# Binding the edge of the RsmD sheet

The target is 16S rRNA (guanine(966)-N(2))-methyltransferase RsmD, a bacterial enzyme that methylates ribosomal RNA. The site comprises an edge strand of its sheet and the neighbouring helices and loops, and the binder is a 92-residue minibinder. Every structure and binding outcome here is computed rather than measured.

Target sequence: MLRIIAGKYRGRKIATGKHLTARPTMGVVREAIFNILSSRKPIYNLNVLDLFCGSGSFSFEALSRGAKHAFMVDSDYYNLQLPKKTAEDLDITNNITLVCCSADRLPRPISKCDIVFIDPPYNSGLVDSTLDGLALSGWLNDDALIILEIKKDEDFKYNKNFNVVLERTYGIAKIIVFVQQCD

Starting binder: GAKLAFEEKDGKTYIILIVRDSSTGKVILFFGAENYEEMKKFVEGIAKKDPERLEEIKKAAEKYKKEGEEKYREITEEFLELLDEAIEKVNQ

Modelled complex:
Amino acid sequence: MLRIIAGKYRGRKIATGKHLTARPTMGVVREAIFNILSSRKPIYNLNVLDLFCGSGSFSFEALSRGAKHAFMVDSDYYNLQLPKKTAEDLDITNNITLVCCSADRLPRPISKCDIVFIDPPYNSGLVDSTLDGLALSGWLNDDALIILEIKKDEDFKYNKNFNVVLERTYGIAKIIVFVQQCD
Amino acid sequence: GAKLAFEEKDGKTYIILIVRDSSTGKVILFFGAENYEEMKKFVEGIAKKDPERLEEIKKAAEKYKKEGEEKYREITEEFLELLDEAIEKVNQ
Repeated sequence: MLRIIAGKYRGRKIATGKHLTARPTMGVVREAIFNILSSRKPIYNLNVLDLFCGSGSFSFEALSRGAKHAFMVDSDYYNLQLPKKTAEDLDITNNITLVCCSADRLPRPISKCDIVFIDPPYNSGLVDSTLDGLALSGWLNDDALIILEIKKDEDFKYNKNFNVVLERTYGIAKIIVFVQQCD
Repeated sequence: GAKLAFEEKDGKTYIILIVRDSSTGKVILFFGAENYEEMKKFVEGIAKKDPERLEEIKKAAEKYKKEGEEKYREITEEFLELLDEAIEKVNQ
């Protein structure tokens, strides 16, 4: 059972599929990410881009904590019915946009975003192309924080467009925080 | 309402669908694809999970075929064929 941890919608359910199994560390990782955000960047009134959004847990947590809007990306329209249901249940459909496309080939932005979540399937091989596409997408405000979750032993290519500012391991997960490369 | 558009990026053509809530004007669904297989996957997903939206999307594509740029006519017709096939299958 997936629930919002804090904020306006604390304790409310996040819709999950019958076969979507929350890993035991999902709540720990989500809490850790938002603790990192609270120390670095206020969430209030910011736009969120959620790549590989799945159930949308990061987006709904951000919205609960005062984010303005979440752009929730998944390449499979079937998966996007989960965040649609949660937004309807919370009466916040006007605070989300469902984006059905490949995460590494985002269309021209509707709005620039301040916080980006990247949570690809573990060991999918999609991290490199996603970071490359994101850098060129036009979706990033200058001061955006980009938060990547991968399996702790997963490798990915150095990307010249981003600087790593934090890297921490939580169980089998690793969280990496980037900012855009200046100049 | 739904609107079809196209974007040129890095020598590639992206088909873009924008769906707005009629009461608020806000974008509620944004679809983007650069190839036939992505268009087909999207239409199949709509057909399975949100079949009533197929007609809305078809109207947007038909409008673009009539009023849009000629250079995108072939892609628009491919999208319409996918939509027509899906609508026919849903109505069986």

Each mutant carries replacements in the binder and is compared with the baseline, the best design so far.

## The binder's loops

How does Glu34Arg/Asn35Gly, in the loop after strand 3, fare?

Result: Predicted affinity falls sharply. Glu34 forms a salt bridge with target Arg105, which Asn35 only grazes, and the mutant cannot be placed reliably on the target. Repulsion between arginines is plausible, though glycine's flexibility may also contribute.

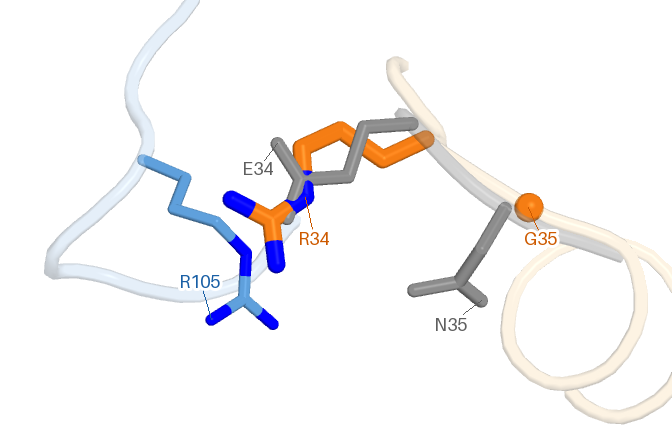
Glu34Arg/Asn35Gly beside target Arg105, with old side chains in gray, new in orange and target residues in blue. The close-ups each come from a single predicted structure, whose polar contacts are dashed; the description keeps to bonds found in a majority of the models.

What does Asp50Phe do in the loop after helix 1?

Result: The mutant is a far poorer predicted binder. Asp50 hydrogen-bonds to target Tyr77 and pairs with target Lys84. Phenylalanine can do neither, which may explain why no dependable binding arrangement emerges.

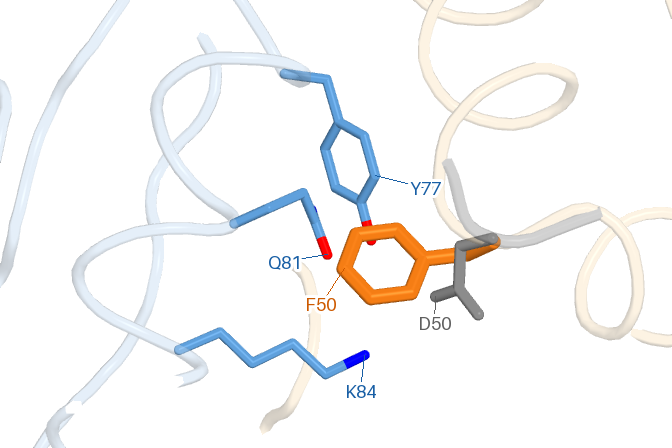
Asp50Phe laid onto the baseline pose, with target Tyr77, Gln81 and Lys84.

## Helix 1 and the sheet

What follows from Ile16Ser/Lys48Glu, in strand 2 and helix 1?

Result: Predicted affinity rises greatly, and this mutant becomes the baseline. Glu48 lies against target Tyr78 as lysine does, but adds a hydrogen bond to it. Ser16 gives up most of isoleucine's contact with target Pro107, while binder Lys9 and Tyr14 gain contacts with target Leu106. The smaller residue may let that loop settle closer, but neither replacement can be credited separately.

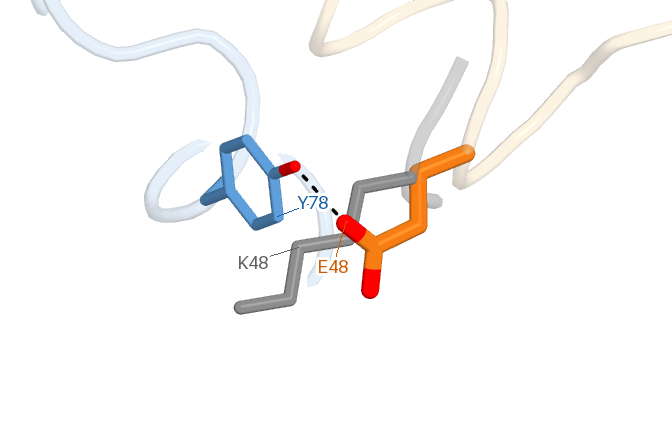
Lys48Glu beside target Tyr78.

How does Tyr14Trp/Phe30Trp, in strands 2 and 3, compare?

Result: It underperforms badly in silico. Trp14 still touches target Arg105 but loses tyrosine's hydrogen bond to that residue's backbone and its packing against Leu106 and Pro107. Trp30 keeps phenylalanine's contacts and adds target Pro109, while binder Arg53 approaches the like-charged target Lys84. The losses point to position 14, although bulk at 30 could also matter.

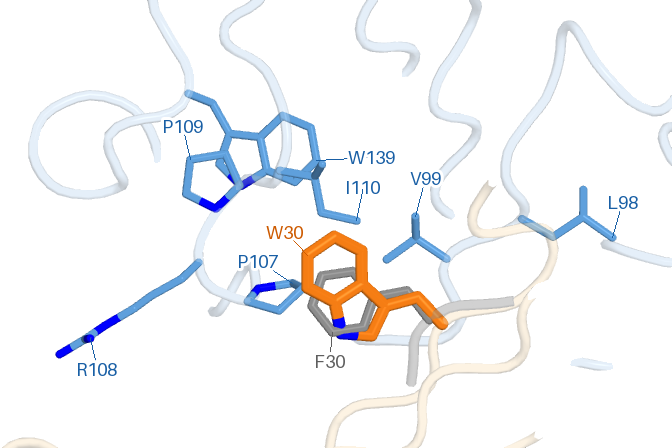
Phe30Trp among target Val99, Pro107, Pro109 and Ile110.

What is the effect of Tyr14Phe, in strand 2?

Result: It is predicted to be very harmful. Without its hydroxyl, the ring loses the hydrogen bond to target Arg105 and rests only on Pro107. Binder Phe30 also loses contact with target Arg108. The hydroxyl seems to help seat the target loop in this baseline.

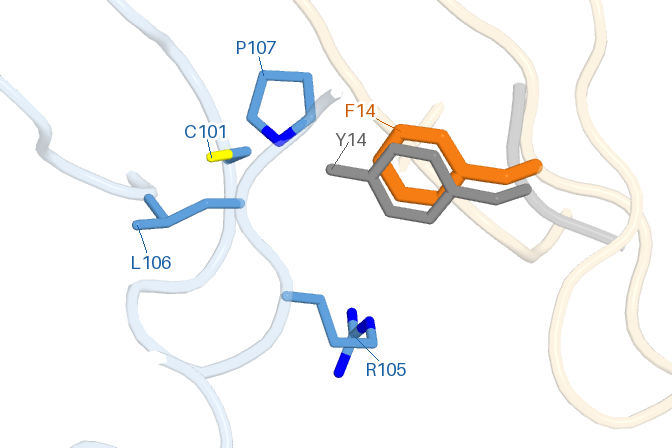
Tyr14Phe with target Arg105, Leu106 and Pro107.

What happens with Leu29Asn, in strand 3?

Result: Predicted affinity falls steeply. Leu29 nestles against target Tyr77 and Leu98, whereas the mutant yields no trustworthy model of the complex. A polar amide probably suits this hydrophobic patch poorly.

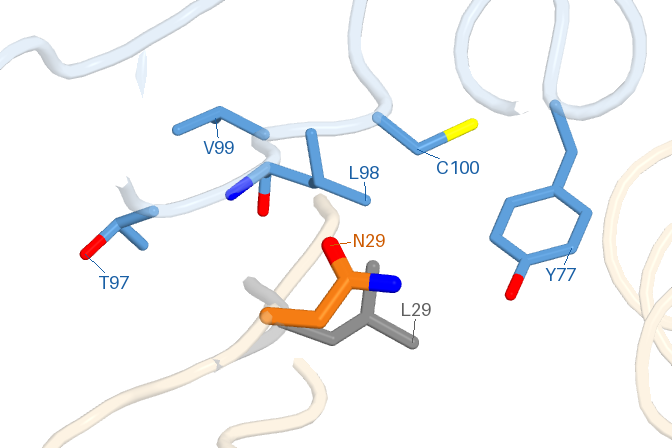
Leu29Asn laid onto the baseline pose, near target Tyr77 and Leu98.

How does Tyr14Ile, back in strand 2, perform?

Result: The mutant is a poorer predicted binder. Ile14 touches target Arg105 but lacks tyrosine's hydrogen bond and its reach to Leu106 and Pro107. Binder Phe30 also loses target Arg108 and Ile110, suggesting a looser fit along this loop.

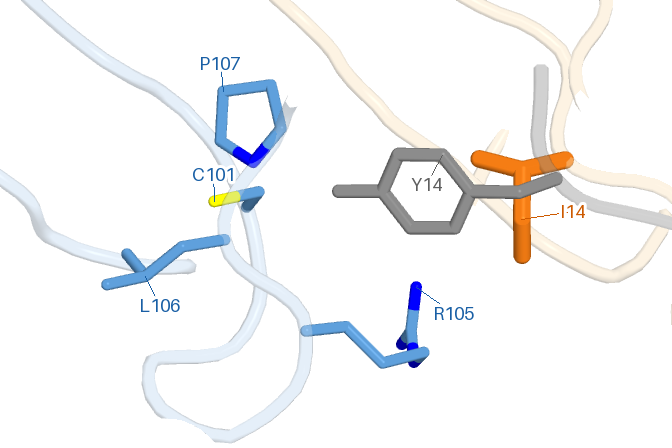
Tyr14Ile with target Arg105, Leu106 and Pro107.

What does Phe31Leu do in strand 3?

Result: It underperforms in silico by a wide margin. Leu31 retains the contact with target Cys100 and adds Tyr77, so local contacts do not explain the drop. Farther away, binder Lys9 and Tyr14 lose their hydrogen bonds to the target backbone, hinting that the phenyl ring helps position the sheet.

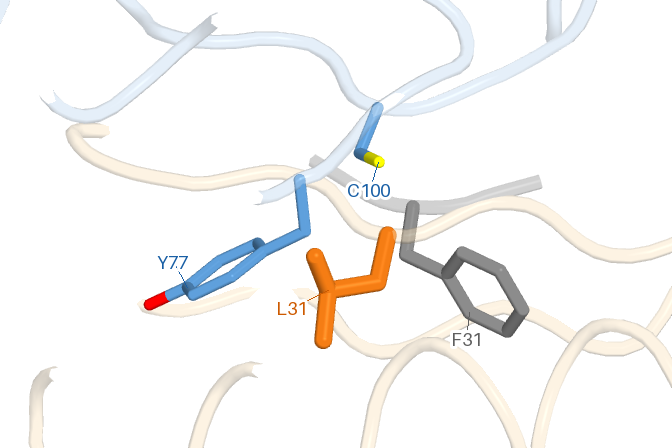
Phe31Leu beside target Tyr77 and Cys100.

## Strand 1 and the contacts around helix 1

How does Lys9Arg, in strand 1, fare?

Result: The mutant outperforms the baseline in silico and takes its place. Either residue hydrogen-bonds to the backbone of target Leu106, and binder Tyr14 actually loses its contact with that leucine. Arginine may offer better bonding geometry, but the contacts leave the gain unexplained.

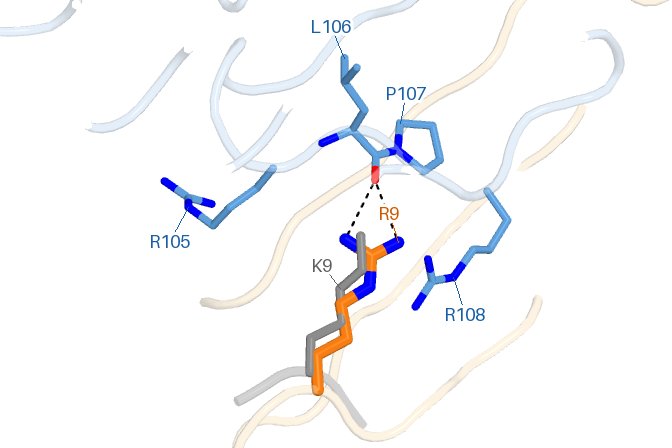
Lys9Arg beside the target loop from Arg105 to Arg108.

What follows from Arg9Ile/Asp50Glu, in strand 1 and the loop after helix 1?

Result: The pair is predicted to be very harmful. Ile9 loses the bond to target Leu106 and finds no lasting partner, while Glu50 preserves aspartate's polar links to target Tyr77 and Lys84. Packing elsewhere against target Asp76, Arg105 and Arg108 also thins. Position 9 is the likelier cause, though it is not isolated.

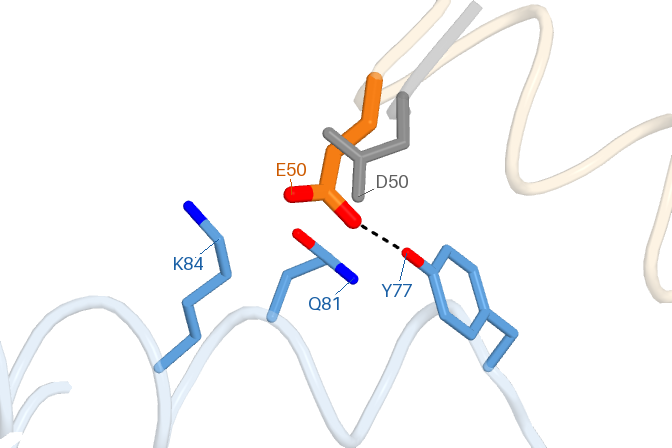
Asp50Glu with target Tyr77, Gln81 and Lys84.

How does Glu7Trp/Ile46Val, in strand 1 and helix 1, compare?

Result: Predicted affinity falls. Trp7 lies against target Pro107 and Arg108 but sacrifices glutamate's salt bridge to the latter. Val46, like isoleucine, touches target Tyr77. Binder Phe30 loses target Arg108, and binder Arg53 nears target Lys84. The missing charge pair may be responsible, but valine could share the blame.

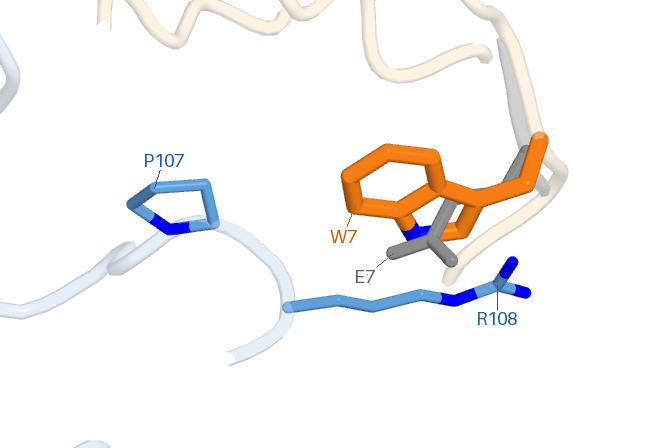
Glu7Trp beside target Pro107 and Arg108.

What is the effect of Asp50Gln, in the loop after helix 1?

Result: This is a poorer predicted binder. Glutamine keeps the hydrogen bond to target Tyr77 but loses the packing against it and the salt bridge to target Lys84. Hydrogen bonding alone appears insufficient here.

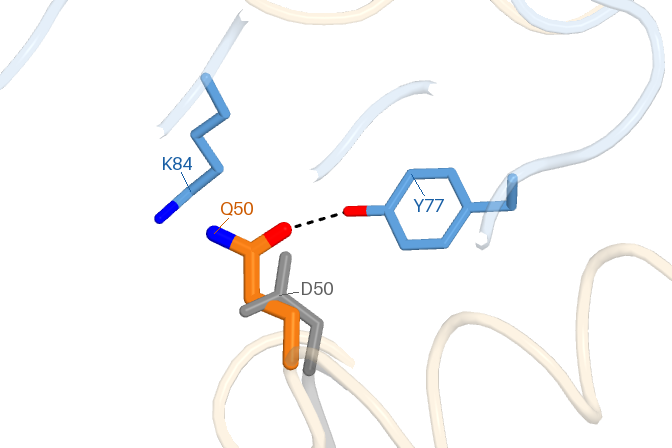
Asp50Gln with target Tyr77 and Lys84.

## The pairing strand and its flanks

What does Phe30Met do in strand 3?

Result: It is predicted to be helpful and joins the baseline. Met30 keeps the backbone pairing with target Leu98 and Cys100 and the packing against Val99, Pro107 and Ile110. It gives up target Arg108 but reaches Thr97 and Trp139. A flexible chain probably fits this hydrophobic pocket better, outweighing a lost hydrogen bond between binder Glu38 and target Ser102.

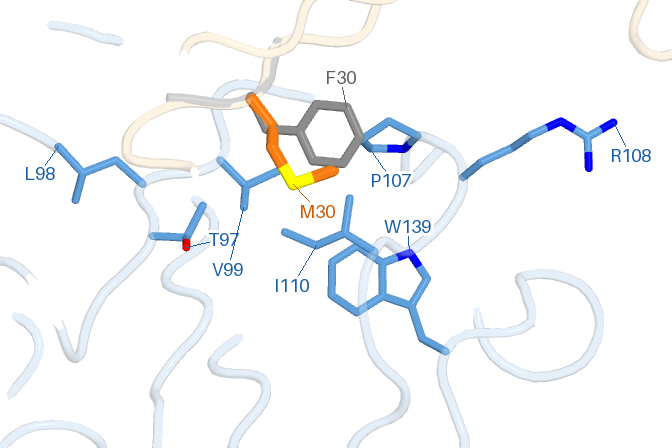
Phe30Met among target Thr97, Val99, Pro107, Ile110 and Trp139.

What happens with Glu48Asp, in helix 1?

Result: Predicted affinity is about unchanged, and the baseline keeps Glu48. Both acids touch and hydrogen-bond to target Tyr78, so either length seems acceptable, even though binder Lys41 and Lys49 lose contact with target Asp76 and Tyr77, respectively.

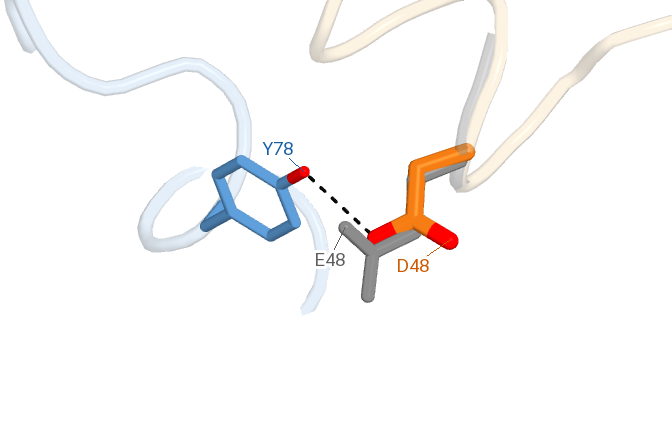
Glu48Asp beside target Tyr78.

How does Tyr14Phe/Lys26His, in strand 2 and the loop before strand 3, perform?

Result: The pair is predicted to be harmless, but brings no gain and is not kept. Phe14 loses the hydrogen bond to target Arg105 while still touching it and Pro107. His26 retains lysine's contact with target Asn94 and adds hydrogen bonds to the backbone of Thr93, Asn94 and Ile96. These may offset the missing hydroxyl, or this baseline may tolerate Phe14 better than the earlier one.

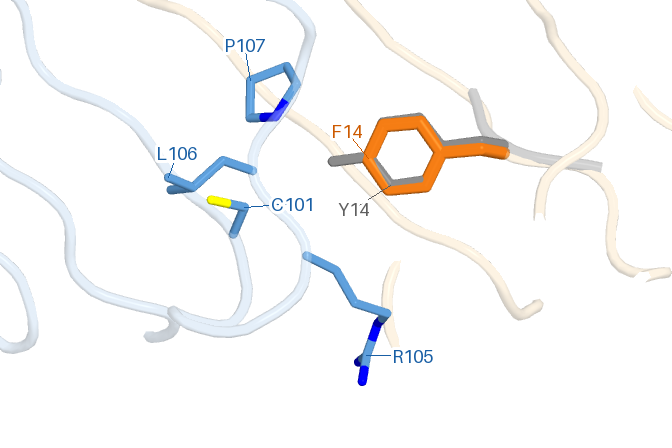
Tyr14Phe near target Cys101, Arg105, Leu106 and Pro107.

What follows from Met30Tyr/Gly32Glu, both in strand 3?

Result: The mutant is a much poorer predicted binder. Backbone pairing survives, and Tyr30 hydrogen-bonds to the backbone of target Arg108, but methionine's contacts with Thr97 and Trp139 vanish. Glu32 now meets target Pro107, while binder Arg9 and Tyr14 lose their hydrogen bonds to that loop. Added bulk at either position may displace it.

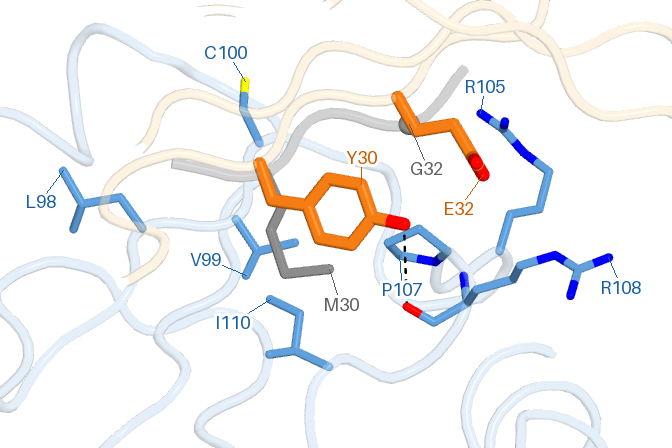
Met30Tyr/Gly32Glu with target Leu98, Cys100, Pro107 and Arg108.

## The whole interface

The best design carries Lys9Arg/Ile16Ser/Phe30Met/Lys48Glu and is a far better predicted binder than the start.

Final binder: GAKLAFEERDGKTYISLIVRDSSTGKVILMFGAENYEEMKKFVEGIAEKDPERLEEIKKAAEKYKKEGEEKYREITEEFLELLDEAIEKVNQ

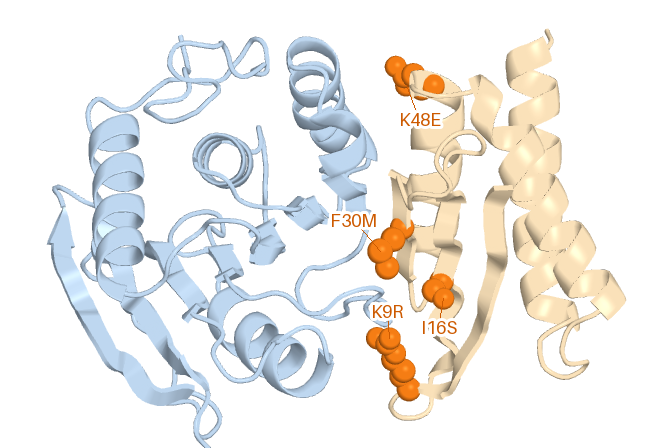
The final complex, with the target in pale blue, the binder in pale orange and side chains that differ from the start as orange spheres.

The predictions favor a binder that extends the target's sheet, pairing the backbone of positions 28, 30 and 32 with target Leu98 and Cys100. Along that strand they prefer hydrophobic Leu29, flexible Met30 and aromatic Phe31, with glycine retained at 32.

Facing the target loop from Arg105 to Arg108, they favor acids at binder positions 7 and 34 for the arginines, and Arg9 and Tyr14 for hydrogen bonds to the backbone. Facing target Tyr77, Tyr78 and Lys84, they favor aspartate at 50 and either acid at 48, although the gain from Glu48 is seen only together with a small serine at 16.

The models argue against a polar residue at 29, a neutral one at 50, and combinations that remove salt bridges or add bulk near target Pro107. An added local contact seldom appears to pay when the binder loses its hydrogen bonds to that loop.